Engineer: The target is the beta subunit of a C-deglycosylation enzyme from the Terrabacteria group. The site covers strands, neighbouring loops and a bit of helix near the N-terminus. Our binder is a nanobody.

Target sequence: MFDRYIVVEDTLKNVPDGVQFGARLPYYRGLGLSMIEAVDVTLDGQSVPPEDVSVTLSGQTYRVPDMEHEPDAVWNFGEVGTVTVRRPAGLPPGEHEVSVRFRLRVSYLPMLLTGQDRKVLRVGT

Starting binder: QVQLQESGGGLVQPGGSLRLSCAASGSISSLYSVGWYRQPPGKQREWVATIFDKGDTKYADSVKGRFAISRDNAKNTVYLQMNDLKPEDTAVYYCNADSEYGDSWGQGTQVTVSS

A model of the two together, with the target as the first chain:
């Protein structure tokens, strides 16, 4: 239901040593970061290693592999997290496919929940 | 999950054309998108083109103006018309269907552009 809102339109840009875009949690309420088992990012059909992905939430930056160890941090419902992909050359001008898949472990559920979005975004200036 | 079968690959001379088909085992009208990707020899897979549920299409810059993606909902099939083919278009071409349940990949079809 919330999957189509994960990748935020018009947010793709180059930054020093990387690429950024906005993302929302695909869940109807906020989750602690320790409940997020994976944030799988693909750019132009190429998977990004998790160690090259970080998320900035409310001014704090977390590397994806470190999120499961965060006891108190929360990704709020509707909060746009800034996803940063380490990529020294950035992306060339033009349109690029951005795909994000969350895998969520909600403690009272026996299975992982997944949410995925895929959009084509233009690299902004 | 929908199952996908690509067809239409082959050997073609530079400047030639091919039409790839991606036949789905179920309705493609319920999918978020269907996309084409390719893996050139010795390189990582790269995005080529996507058709979204509303019918809008997007292309990688390297294929704009030469390739056209389309669909036939009645046949549950997505097509990639490839024109003005170049040696650098040589790759295994895969289709991918994106849905609320995740994505599915076909097995791929080889396209070789050689003089």
């Amino acid at each position: 239901m919330f999957d189509r809102y994960i990748v935020v339109e018009d947010t793709l840009k180059n930054v020093p040593d990387g690429v950024q875009f906005g993302a929302r949690l695909p869940y109807y309420r906020g989750l602690g970061l320790s409940m997020i088992e994976a944030v799988d990012v693909t750019l132009d059909g190429q998977s990004v290693p998790p160690e090259d992905v970080s998320v900035t939430l409310s001014g704090q930056t977390y590397r994806v592999p470190d999120m499961e160890h965060e006891p108190d941090a929360v990704w709020n419902f509707g909060e746009v997290g800034t996803v940063t992909v380490r990529r020294p050359a950035g992306l060339p001008p033009g349109e690029h496919e951005v795909s994000v898949r969350f895998r969520l472990r909600v403690s009272y559920l026996p299975m992982l929940l997944t949410g995925q979005d895929r959009k084509v975004l233009r690299v902004g200036t | 999950q929908v199952q996908l079968q690509e067809s239409g690959g082959g050997l073609v001379q530079p400047g030639g054309s091919l039409r790839l088909s991606c036949a789905a085992s179920g309705s493609i009208s319920s999918l978020y998108s269907v996309g084409w990707y390719r893996q050139p020899p010795g390189k990582q897979r790269e995005w080529v083109a996507t058709i979204f549920d509303k019918g809008d299409t997007k292309y990688a810059d390297s294929v704009k103006g030469r390739f056209a993606i389309s669909r036939d909902n009645a046949k549950n099939t997505v097509y990639l018309q490839m024109n003005d083919l170049k040696p650098e278009d040589t790759a295994v071409y895969y289709c991918n269907a994106d849905s609320e349940y995740g994505d599915s990949w076909g097995q791929g079809t080889q396209v070789t552009v050689s003089s």

Analyst: All structures and binding effects here are computed, not measured. Numbering is sequential along each chain, with no antibody scheme. Each step is compared with the parent, the best design so far.

Engineer: Binder G102, in CDR3, grazes target Q116. Would you expect G102->R to destabilise the complex?

Analyst: Yes, it is likely destabilised a great deal. No reliable pose emerges, so contacts cannot tell us why.

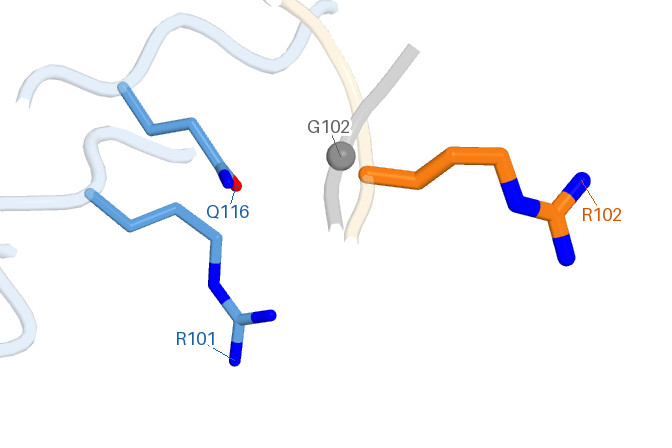
G102->R near target R101 and Q116, with the old side chain gray, the new one orange and target residues blue. Each close-up shows one of several predicted models, with close polar atoms joined by dashes; the text follows the consensus of the predictions, so the two can differ.

Engineer: Binder Y32, in CDR1, rests against target R4. Predict the consequence of Y32->W for engagement.

Analyst: Probably much stronger engagement, so this becomes the parent. Tryptophan lies against target M1, D3, R4 and Q116, and binder S99 gains a backbone hydrogen bond to that Q116. The larger ring seems to bridge helix and strand.

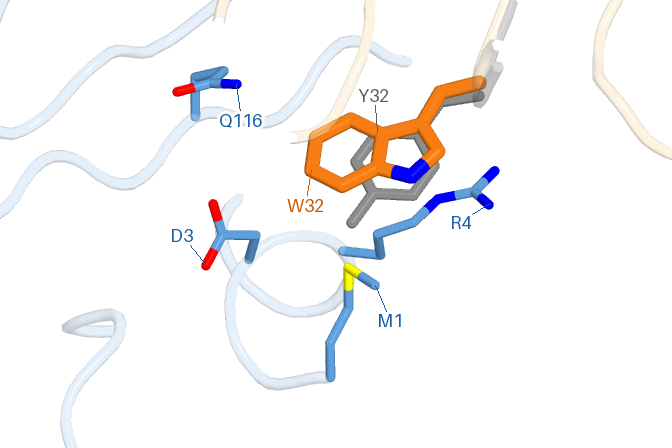
Y32->W with target M1, D3, R4 and Q116.

Engineer: In CDR3, binder D103 forms a salt bridge with target R118, while G102 brushes target Q116. What happens with G102->R and D103->W together?

Analyst: Predicted binding gets far weaker. The arginine's backbone bonds to target Q116, and tryptophan meets target S99, R101 and Q116. However, salt bridges to target R118 and E95 disappear, along with two hydrogen bonds. Those losses may outweigh the added packing, though neither replacement is isolated on this parent.

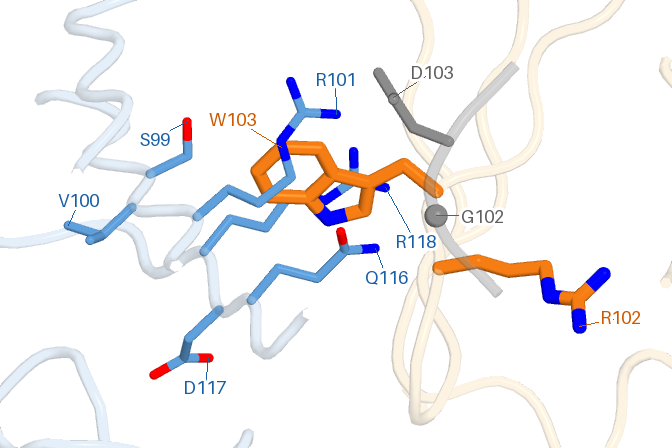
G102->R and D103->W with target S99, R101, Q116 and R118.

Engineer: Binder D53, in CDR2, makes a salt bridge with target R4. Is D53->Q bad news for binding?

Analyst: Yes, very bad news in the prediction. Glutamine still hydrogen-bonds to target R4 but is neutral, which suggests that the negative charge matters.

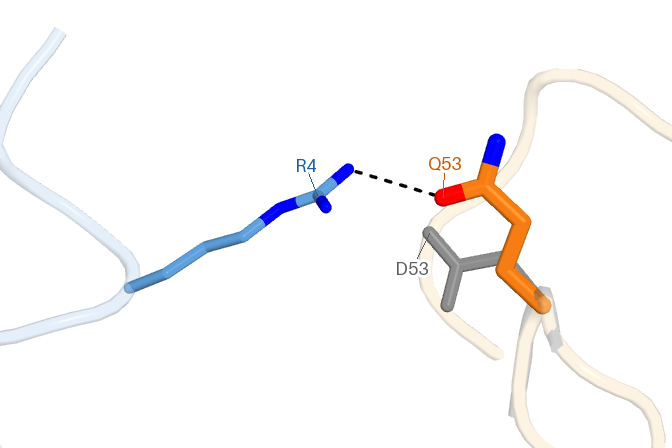
D53->Q with target R4.

Engineer: Binder Y101, in CDR3, only skims target Q116. True or false: with Y101->F, the binder falls behind the parent.

Analyst: False; it is predicted to bind about as well, and the parent stays. Phenylalanine makes no lasting target contact, so the tyrosine hydroxyl probably contributes little.

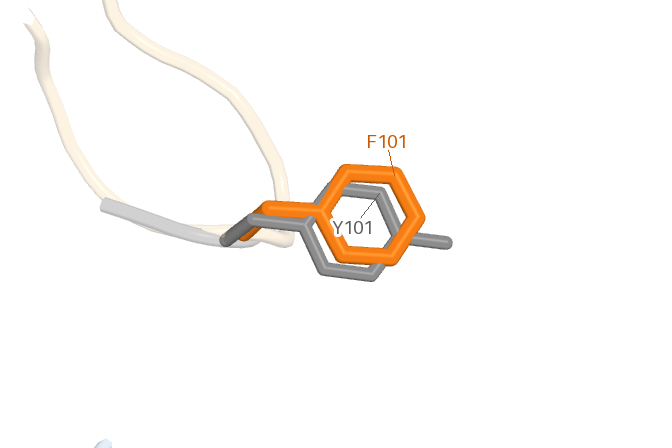
Y101->F, with no target residue close enough to draw.

Engineer: Binder S99, also in CDR3, bonds through its backbone to target Q116. If we make S99->V, does binding suffer?

Analyst: Yes, modelled binding suffers. Valine hardly reaches target Q116, and binder D103 loses its salt bridge to target R118. A branched side chain may shift the loop.

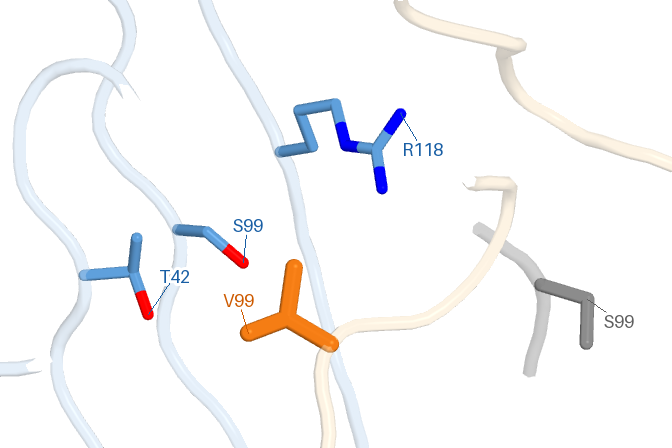
S99->V, with the old binder overlaid on the new pose, near target T42, S99 and R118.

Engineer: Binder W32 contacts target M1, D3, R4 and Q116, and binder Y101 grazes the last of these. Would W32->Y with Y101->N destabilise the complex?

Analyst: Yes, it likely would. Tyrosine keeps only target R4, asparagine has no steady partner, and binder R45 loses a hydrogen bond to target G45. Given the earlier gain from tryptophan alone, its removal probably contributes.

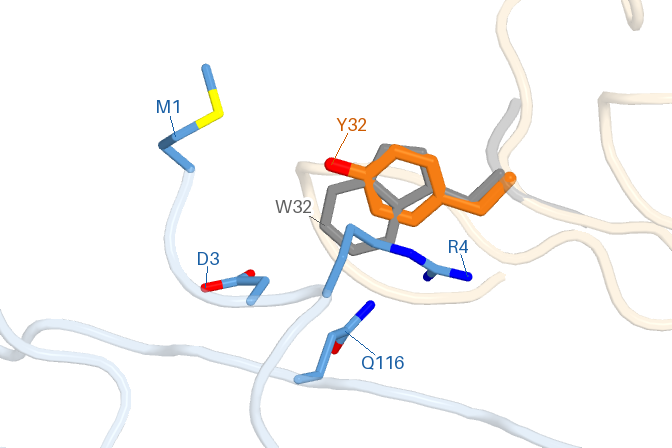
W32->Y with target M1, D3, R4 and Q116.

Engineer: In CDR2, binder F52 and K58 both lean on target V120, and the lysine forms a salt bridge with target E95. Predict the effect of F52->Y plus K58->H.

Analyst: Probably stronger engagement, and both carry forward. Each still sits against target V120. Tyrosine adds a hydrogen bond to its backbone, while histidine packs against and hydrogen-bonds to target E95. Elsewhere, bonds to target Q116 and R118 appear as others go. Combining packing with hydrogen bonding may help, but the credit cannot be divided.

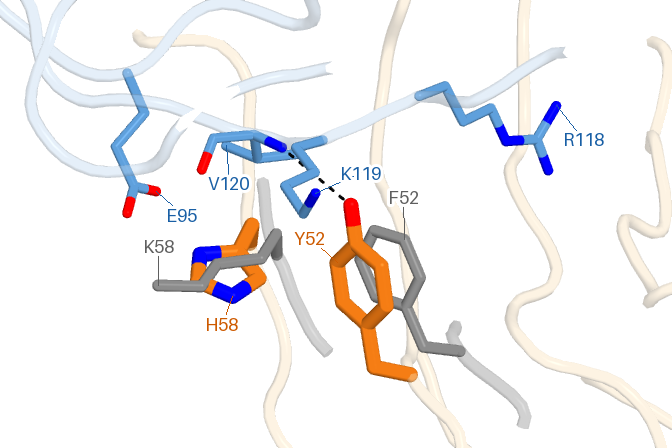
F52->Y and K58->H with target E95, R118, K119 and V120.

Engineer: Binder Y52 now lies against target V120 and bonds to its backbone. What happens if we go with Y52->G?

Analyst: Computed binding gets weaker. Glycine holds no steady contact. Binder T50 now presses on target V120, but apparently cannot make up for the ring.

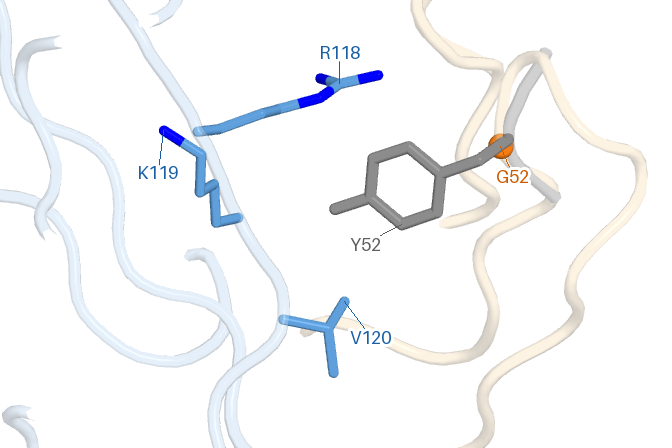
Y52->G with target R118, K119 and V120.

Engineer: Take that same tyrosine on target V120. Is Y52->R bad news?

Analyst: Yes, the prediction is worse. Arginine forms a salt bridge with target E9 instead. Binder S33 and N96 lose hydrogen bonds to target R118, although binder D103 pairs with it. New charge pairs seem a poor substitute for the ring's fit on the strand.

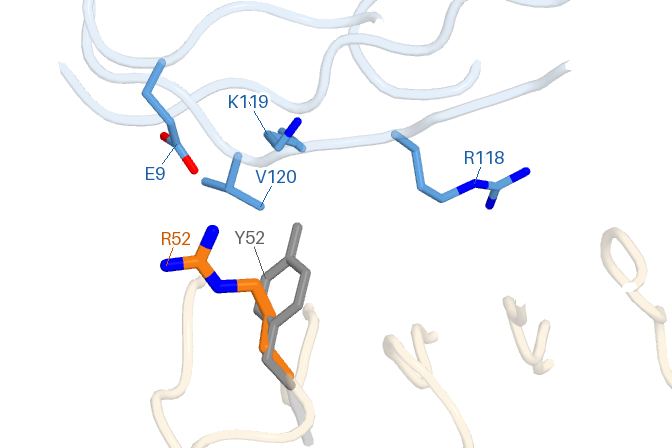
Y52->R with target E9, R118, K119 and V120.

Engineer: Binder T50, in CDR2, makes only glancing contact with target E97 and V120. True or false: T50->S weakens binding.

Analyst: False; it is predicted to bind better and becomes the parent. Serine just brushes target E97. Binder Y52 gains packing on target K119, and its hydrogen bond moves from the backbone of target V120 to that of R118. Binder D98 bonds to target Q116, and binder D103 pairs with target R118, which loses other hydrogen bonds. Dropping a methyl group may let the neighbours settle differently.

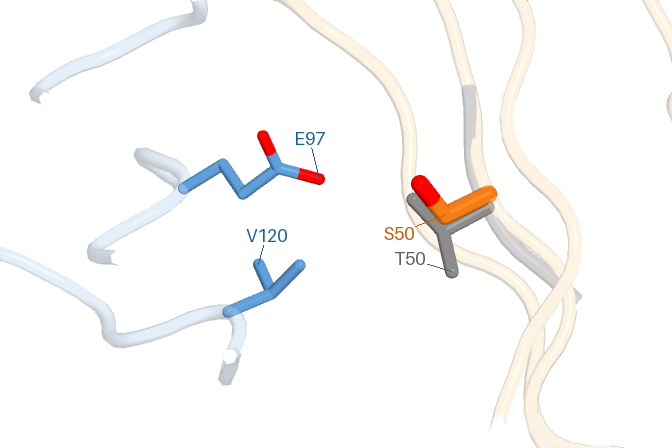
T50->S with target E97 and V120.

Engineer: In CDR3, binder D98 bonds to target Q116 and rests on target R118, while binder D103 forms salt bridges with target R101 and R118. Would binding suffer with D98->W and D103->Q?

Analyst: Yes, it is expected to. Tryptophan spreads over target Q116, D117 and R118, but glutamine makes only faint contacts. Removing two negative charges beside these arginines is a plausible cause, though their shares are unknown.

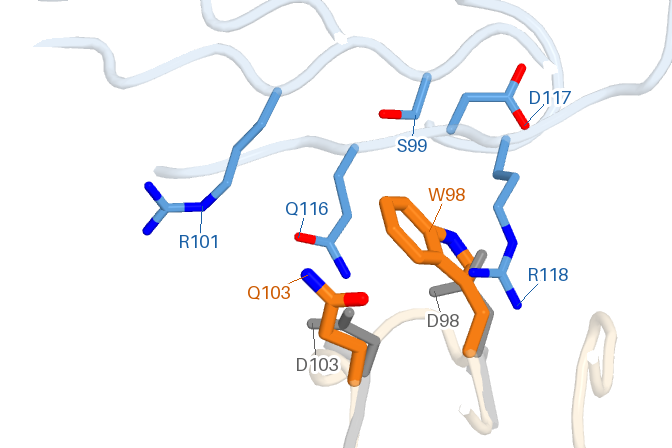
D98->W and D103->Q with target R101, Q116, D117 and R118.

Engineer: Binder G102 still skims target Q116. Would you expect G102->W to destabilise the complex?

Analyst: Yes, it is likely destabilised. Tryptophan also only skims that glutamine. Despite new bonds to target R118, binder W32 loses its packing on target D3, and binder E100 approaches that like-charged aspartate. The loop may need glycine's small size or flexibility, which would fit the arginine results too.

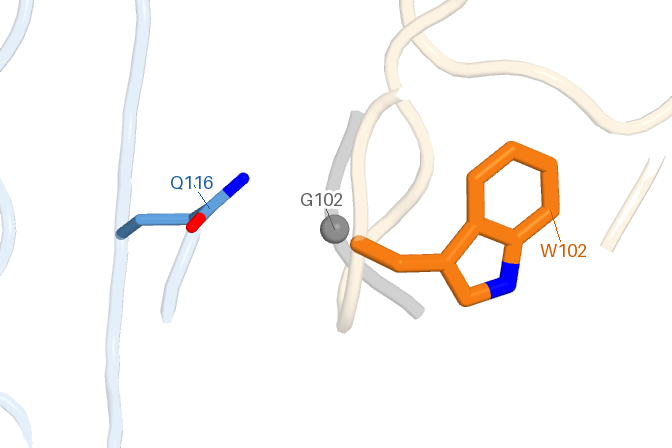
G102->W with target Q116.

Engineer: Binder Y52 lies along target R118, K119 and V120, bonding to the arginine's backbone. Predict the consequence of Y52->A.

Analyst: Probably far weaker engagement. Alanine keeps no stable contact, and binder W47 loses its packing on target H96. A methyl group seems too short to reach the strand.

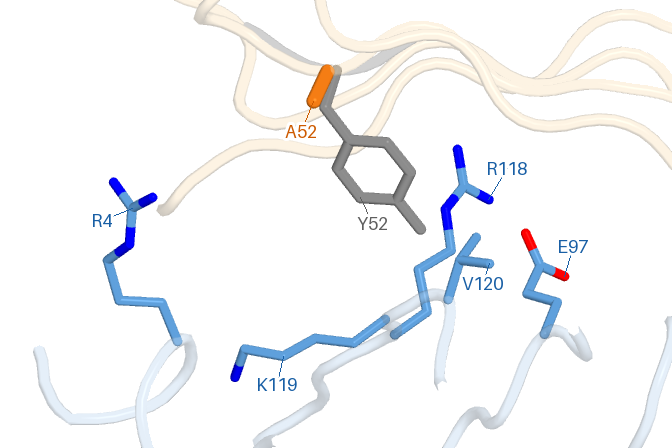
Y52->A with target R118, K119 and V120.

Engineer: Binder S33, in CDR1, grazes target R118, and binder S50 grazes target E97. What happens with S33->T and S50->T?

Analyst: Predicted binding weakens. Binder T33 still only grazes that arginine, while T50 meets target V120. Binder Y52 leaves target K119 and returns its hydrogen bond to target V120. This reverses the shift seen with T50->S, pointing to position 50 without clearing position 33.

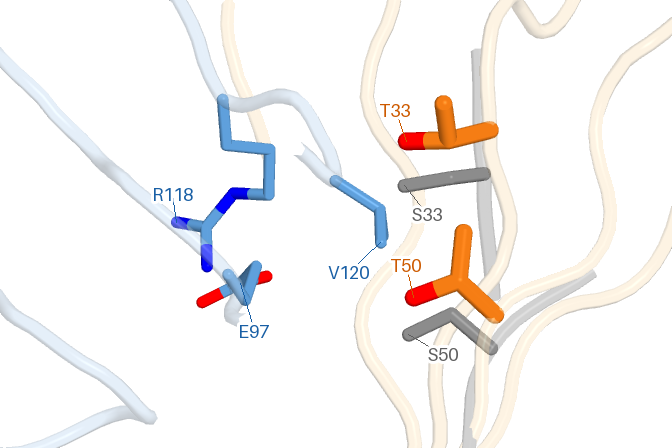
S33->T and S50->T with target E97, R118 and V120.

Engineer: In the parent, binder Y52 still spans target R118 to V120. Is Y52->N bad news?

Analyst: Yes, modelled binding falls sharply. Asparagine finds no steady partner, so polarity without the ring's reach and surface appears insufficient.

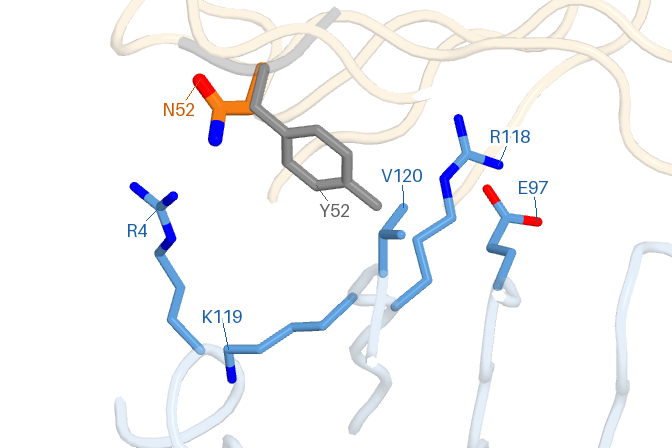
Y52->N with target R118, K119 and V120.

Engineer: Which design comes out best overall?

Analyst: The one carrying Y32->W, T50->S, F52->Y and K58->H. It is predicted to bind far better than the start, with a confidently modelled interface.

Final binder: QVQLQESGGGLVQPGGSLRLSCAASGSISSLWSVGWYRQPPGKQREWVASIYDKGDTHYADSVKGRFAISRDNAKNTVYLQMNDLKPEDTAVYYCNADSEYGDSWGQGTQVTVSS

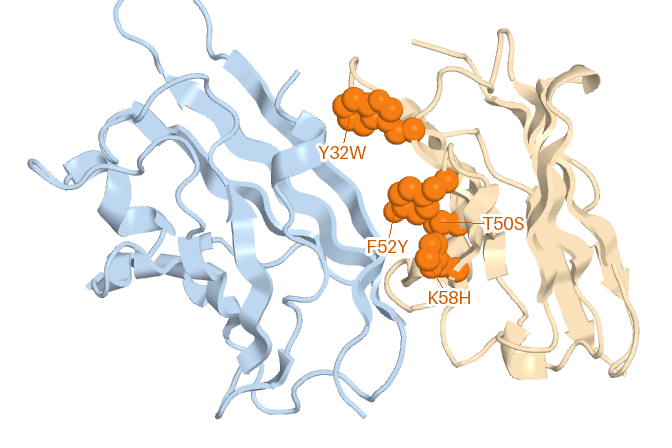
The final complex, with the target pale blue, the binder pale orange and side chains that differ from the start as orange spheres.

Engineer: What does this target want from a binder?

Analyst: The predictions favour large aromatic rings at two binder positions: W32 against target D3 and R4, and Y52 along target R118 to V120. They also favour acids facing arginines, with binder D53 at target R4 and binder D98 and D103 around target R118, although that pair is never changed singly. A small serine suits binder position 50, and H58 fits against target E95, though its own contribution is unresolved.

The binder's framework also carries contacts that no replacement tests: Y37 bonds to target E97 and R118, and W47 covers target D44, E95 to E97 and V120.

The predictions argue against neutralising those acids, removing the ring at binder position 52, putting valine at 99 or adding bulk at 102, even when a replacement brings new contacts.